The target is a ClpP-related head maturation protease from Enterobacteriaceae: VLFRSNLHINSPGGDVFEGIAIFNALKTHGASITVYVDGVAASMASVIAMVGNPVIMPENTFMMIHKPFGFTGGDAEDMRTYADLLDKVEAVLLPAYAQKTGKTTDEIAAMLADETWMSGAECLAHGFADQVTPAVKAMACIQS

The starting design is a 73-residue minibinder: SRPVIVISPLTDDIPPEPAESNDEVRRLLAGYDLEPDDRALVEILLRALGGSPSRVRISRDDDDEADAIIIYI

Predicted structure:
């Protein structure tokens, strides 16, 4: 049985491991989730958005994808160890974007390295969104 | 109307009204007659965040708009 829920996202991101946990839990549940981006889905929030089928974005909203980052202290070996962790985190995230968009993991990795910002229309063109809606503003004319 | 389930940043310029206790969260969720799918979604999100009530706020609209169940990440 297909469950249906609506999830609204307006977030610049946050803890990557929490985002991975949310993504995995939602995928395991098997619910059909409609994702609406109400303003921005950036960084880890964009990963969570990839659970959506469909993902719906107004024209005047944004998604941003980039490499995981963080801060650490210690000697050089500690910093190298942390860099390796960040690379592993990226490798874990690539399939979420690739499966949604149909792009290869190499293509996604290049977009992450560039810190790619996309409007709703660009998200549709690249496969990150499934539907683009008109901007929701008081002055907008629906069906003129 | 059906409450809106929102993922939002903790660092919003205007702080949301915090849930004052686990009892208040429970009462508010019970009062919405949540569809099973929406209840499951909220439970999944809270579990993934360690079950912390500090990550949940309920934004009430006194008049016309649906209330929001906000999950902070």

At the site, the binder's first strand pairs with the target strand carrying His8 and Asn10. The binder's second helix lies across target Leu7, Ile22 and Leu26, and a binder loop reaches target Glu18. All structures and binding outcomes here are predicted from computer models, not measured.

Each round makes one change to the parent sequence, the best binder design so far.

## Round 1: Arg55→Glu

Does Arg55→Glu cost us any binding? Yes, predicted binding drops. Binder Arg55 forms a salt bridge with target Glu18, and the variant has no reliable docked position. Two negative charges facing each other probably turn attraction into repulsion.

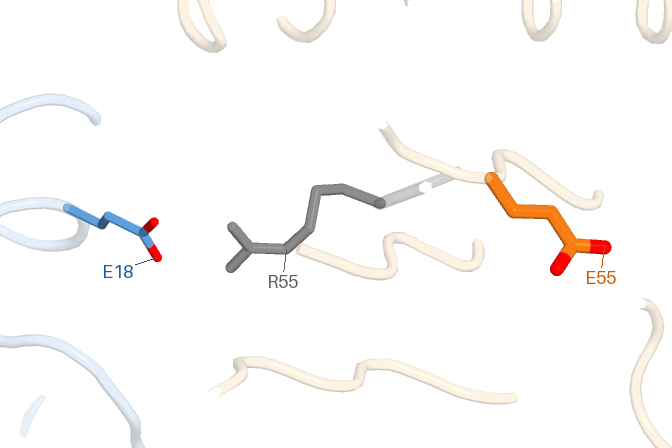
Arg55→Glu overlaid on the parent's pose beside target Glu18, with the old side chain gray, the new one orange and the target blue. Dashes in these pictures mark polar contacts in a single prediction; only those that persist from model to model count as bonds in the text.

## Round 2: Ile44→Tyr

If the parent sequence acquires Ile44→Tyr, which way does binding move? Sharply downward, the models predict. Binder Ile44, on the second helix, rests against target Ala25, Leu26 and His29. Tyrosine leaves the docking uncertain, perhaps because its ring is too large for that space.

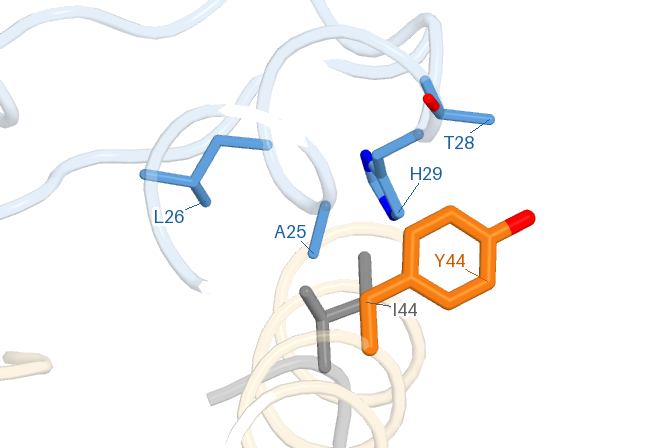
Ile44→Tyr with target Ala25, Leu26, Thr28 and His29.

## Round 3: Arg55→His

Is the Arg55→His variant a stronger or weaker binder than its parent? Weaker, by prediction, and no convincing complex emerges. Histidine is shorter than arginine and mostly uncharged, so it is unlikely to replace the salt bridge to target Glu18.

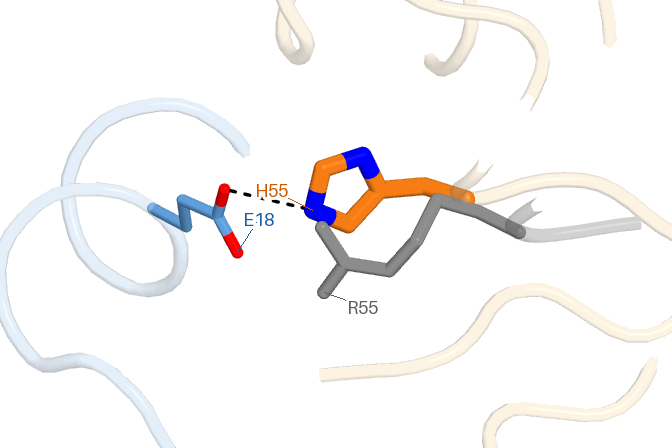
Arg55→His beside target Glu18.

## Round 4: Ala40→Glu

Should Ala40→Glu improve, impair or maintain binding? It is expected to maintain it. On the binder's second helix, Ala40 only grazes target His29, whereas glutamate hydrogen-bonds to it and lies against both it and target Phe3. The cost of drawing a charge out of water may cancel the gain. The change is not kept.

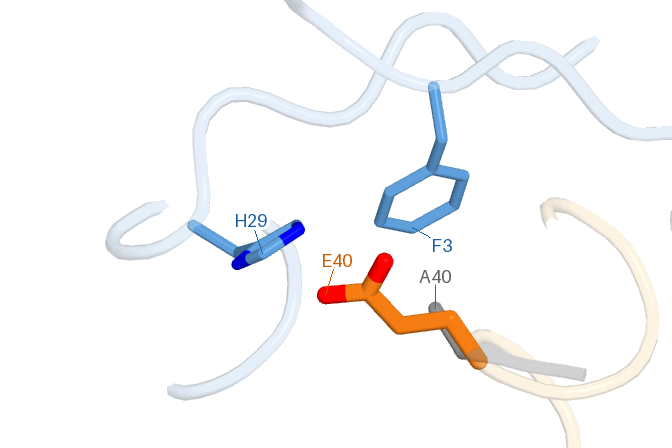
Ala40→Glu with target Phe3 and His29.

## Round 5: Asp38→Asn

Would Asp38→Asn be preferred for engaging the target? No, the parent is predicted to bind better. Binder Asp38, early in the second helix, hydrogen-bonds to target Ser5, while the variant cannot be placed with confidence. Asparagine is nearly the same shape, which suggests that the charge matters.

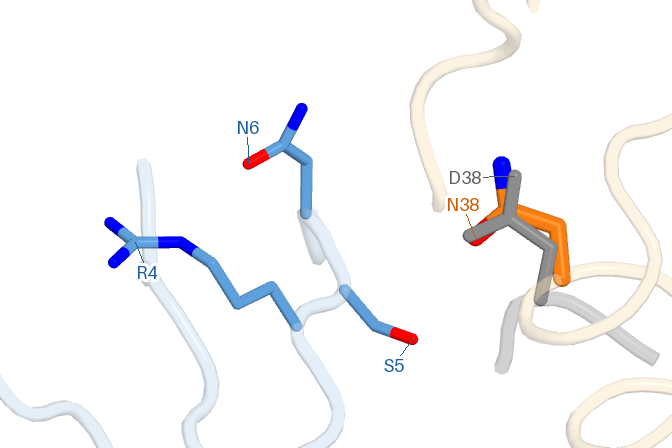
Asp38→Asn overlaid on the parent's pose, with target Arg4, Ser5 and Asn6.

## Round 6: Ile73→Val

Which better describes the Ile73→Val variant, stronger or weaker? A weaker binder, in the models. Ile73, the binder's last residue, lightly brushes target Ser11, Gly13, Ile22 and Ile48. Valine gives no dependable complex, and with one carbon fewer it may fall short of that surface.

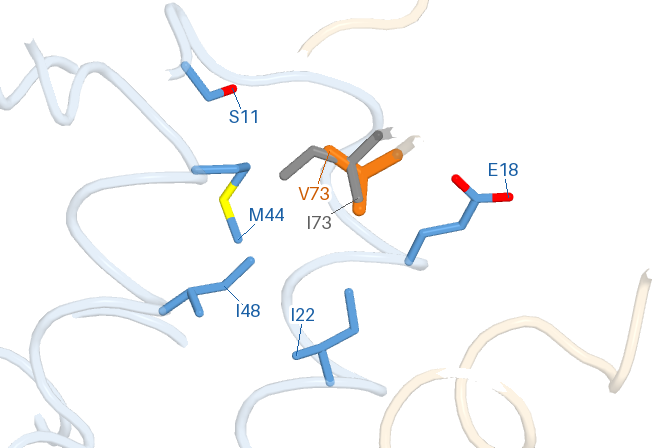
Ile73→Val with target Ser11, Glu18, Ile22, Met44 and Ile48.

## Round 7: Ile73→Ser

Does Ile73→Ser cost anything in binding? Yes, the predicted loss is large, and the binder's placement becomes unclear. Small, polar serine probably offers target Ile22 and Ile48 even less hydrophobic surface than valine does.

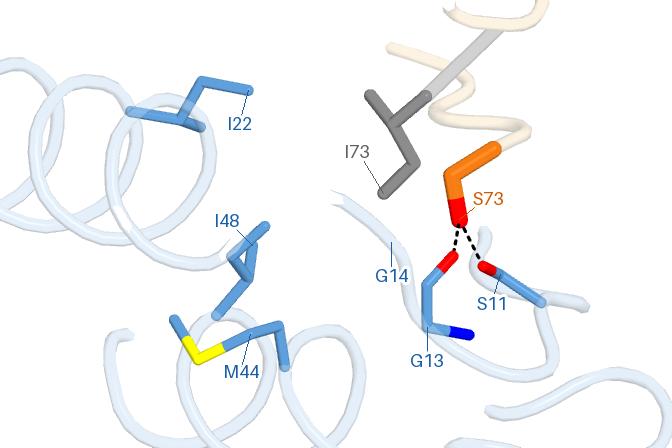
Ile73→Ser with target Ser11, Gly13, Gly14, Ile22, Met44 and Ile48.

## Round 8: Ile5→His

Where would binding go if the parent took on Ile5→His? Far downward, by prediction. Binder Ile5, in the first strand, pairs with target His8 through a backbone hydrogen bond, and the variant finds no settled fit. Histidine has the same backbone atoms, so the effect may be indirect: branched, hydrophobic isoleucine is better at holding a strand in shape.

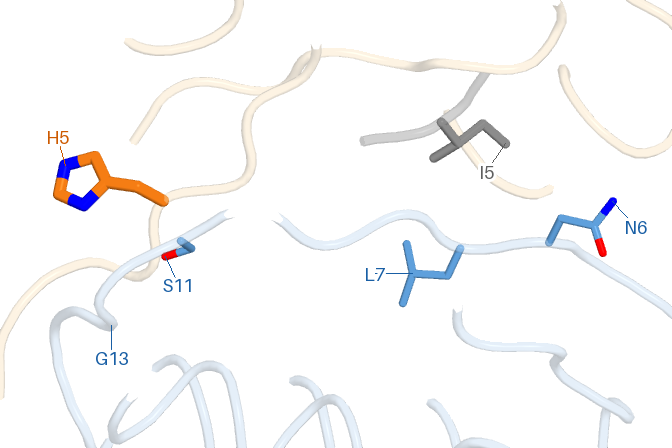
Ile5→His overlaid on the parent's pose, with target Asn6, Leu7, Ser11 and Gly13.

## Round 9: Leu45→Tyr

Is the Leu45→Tyr variant stronger or weaker than the parent? Its computed binding is much weaker. Binder Leu45 reaches from the second helix to target Ile22. Tyrosine yields no trustworthy docking, and its ring and hydroxyl may fit poorly in this greasy spot.

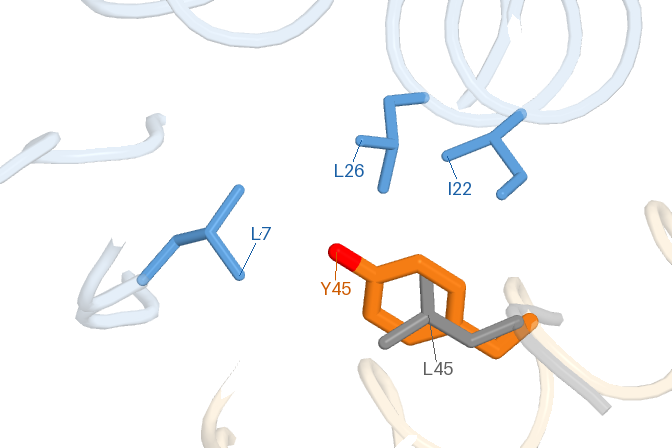
Leu45→Tyr with target Leu7, Ile22 and Leu26.

## Round 10: Leu49→Lys

Is Leu49→Lys likely to improve, impair or maintain binding? It is predicted to impair it. Binder Leu49, on the same helix, leans on target Glu18. Lysine could in principle pair with that acid, but no clear complex forms. Leucine's nonpolar packing appears to be worth more here than an added charge.

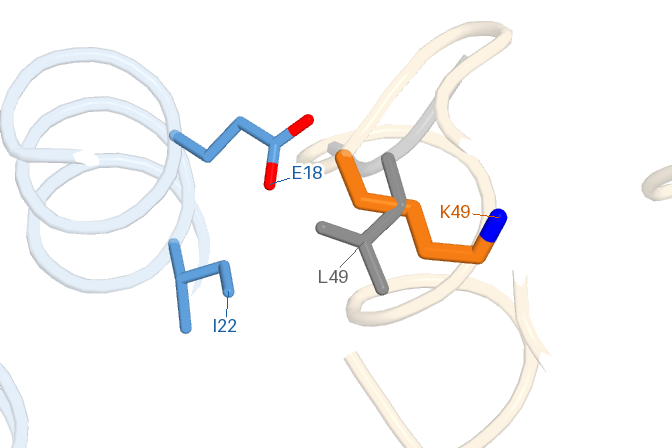
Leu49→Lys with target Glu18 and Ile22.

## Round 11: Leu45→Ala

Would we prefer Leu45→Ala over the parent sequence? No, the parent is expected to bind far better. The variant's position is unresolved, and alanine is probably too short to cover target Ile22. Together with the tyrosine result, this suggests a space sized for leucine.

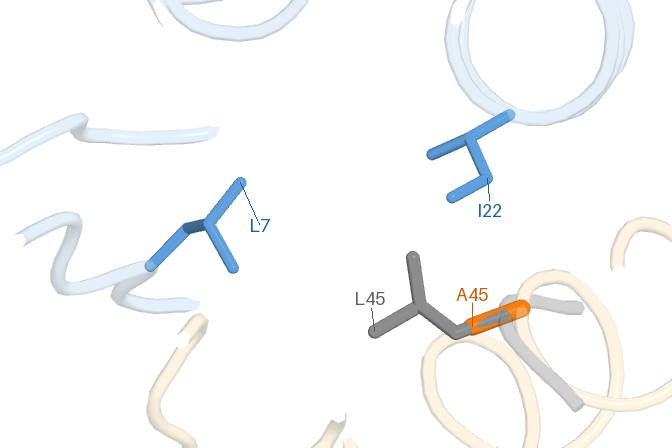
Leu45→Ala with target Leu7 and Ile22.

## Round 12: Leu41→Lys

Does Leu41→Lys make a stronger binder or a weaker one? A much weaker one, the models say. Binder Leu41, on the second helix, nestles against target Ser5, Leu7 and Leu26. Lysine gives no reliable fit, plausibly because it would bury a charge among mostly nonpolar neighbors.

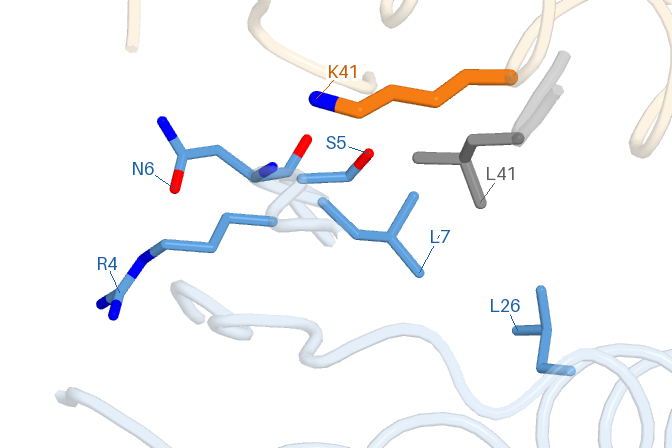
Leu41→Lys overlaid on the parent's pose, with target Arg4, Ser5, Asn6, Leu7 and Leu26.

## Round 13: Ser59→Ile

Is there a binding cost to Ser59→Ile? No, predicted binding improves, and the change joins the parent sequence. Position 59, on the binder's second strand, makes no lasting target contact with either side chain, although binder Val6 now meets target His8. Isoleucine may steady the binder's sheet, but the contacts alone do not establish the cause.

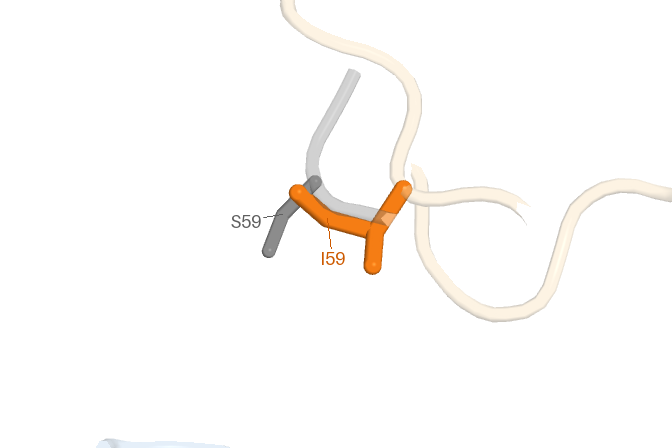
Ser59→Ile, with no target residue near enough to draw.

## Round 14: Ile73→Phe

If the parent acquires Ile73→Phe, which way does binding move? Upward, by prediction, so this change is carried forward too. Where isoleucine only skims the surface, binder Phe73 settles against target Gly13, Gly14, Glu18, Gly19, Met44 and Ile48, and its backbone hydrogen-bonds to target Ser11. The glycines probably leave a hollow that a large, flat ring can fill.

Elsewhere, binder Leu45 gains contact with target Leu26, while binder Ile7 loses target Ile9 and binder Asp38 loses its hydrogen bond to target Ser5.

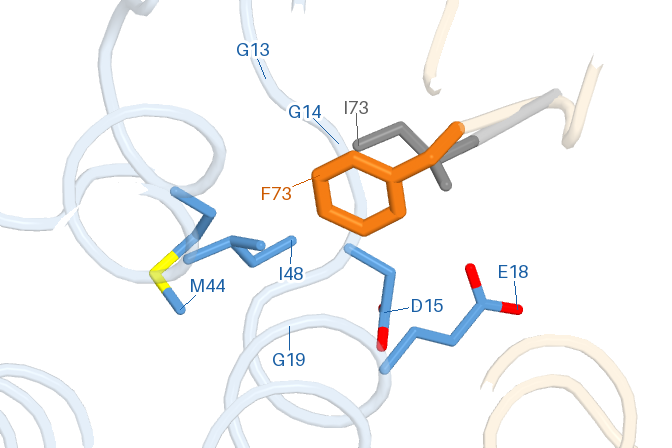
Ile73→Phe with target Gly13, Gly14, Asp15, Glu18, Gly19, Met44 and Ile48.

## Round 15: Arg55→Lys

Is the Arg55→Lys variant stronger or weaker than its parent? It is modelled as weaker. Both side chains form the salt bridge with target Glu18, so the contacts do not explain the difference. Arginine's longer reach and broad charged tip may make a better version of that bridge.

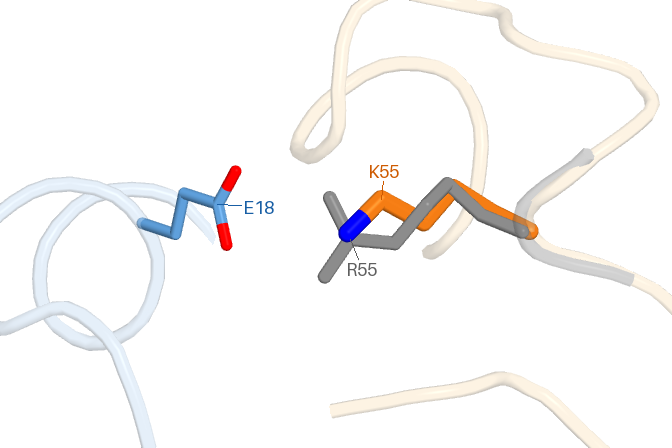
Arg55→Lys beside target Glu18.

## Round 16: Phe73→Gly

Will Phe73→Gly improve, impair or maintain binding? It is expected to impair it severely. The ring's packing and the hydrogen bond to target Ser11 disappear, leaving a faint touch on target Gly14. This supports the idea that hydrophobic bulk anchors the binder's end.

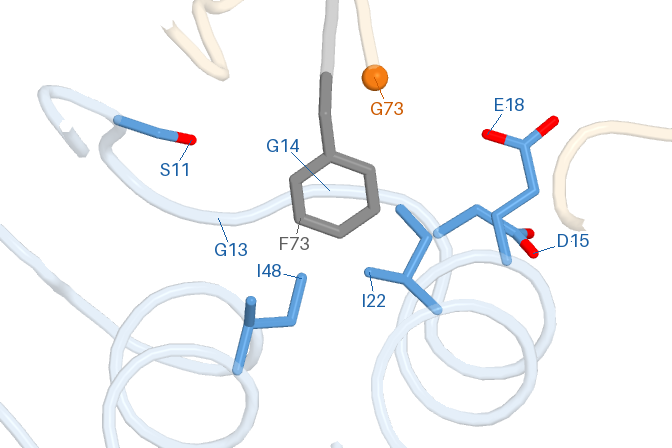
Phe73→Gly with target Ser11, Gly13, Gly14, Asp15, Glu18, Ile22 and Ile48.

## Round 17: Glu35→His

Would Glu35→His be preferred for engaging the target? Yes, it is predicted to bind better, and it is kept. Neither residue at this binder loop position touches the target consistently. Binder Ile7 regains target Ile9 and binder Leu45 loses target Leu26, an exchange that leaves the gain unexplained.

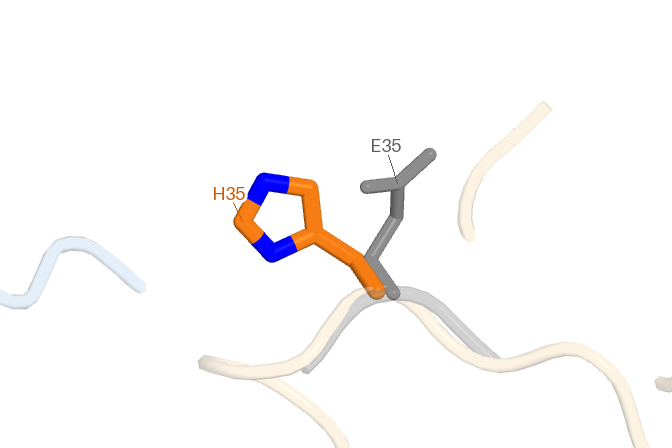
Glu35→His, with no target residue close enough to show.

## What this target wants

The best design carries Glu35→His + Ser59→Ile + Ile73→Phe: SRPVIVISPLTDDIPPEPAESNDEVRRLLAGYDLHPDDRALVEILLRALGGSPSRVRIIRDDDDEADAIIIYF

It is predicted to bind far better than the starting design. Its interface is modelled with confidence and again includes the hydrogen bond from binder Asp38 to target Ser5.

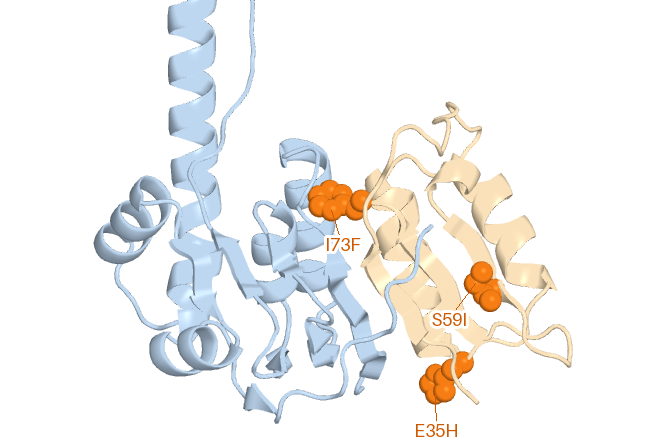
The final complex, with the target pale blue, the binder pale orange and the changed side chains as orange spheres.

The predictions favor a binder strand whose Ile5 and Ile7 pair with the backbone of target His8 and Asn10. Beside it, they favor a helix with medium-sized aliphatic side chains, Leu41, Ile44, Leu45 and Leu49, covering the patch around target Leu7, Ile22 and Leu26. At binder position 73, a large hydrophobic ring does best among the side chains tried, lying between the target's glycines, Met44 and Ile48.

At the edges, the models prefer binder Arg55 opposite target Glu18 and binder Asp38 by target Ser5. Away from the interface, binder Ile59 and His35 help for less certain reasons.

In the binder, the predictions argue against lysine at 41 or 49, tyrosine at 44 or 45, smaller residues at 45 or 73, and histidine at 5. They also disfavor removing or reversing the charge at 55, and even the close substitutes lysine at 55 and asparagine at 38.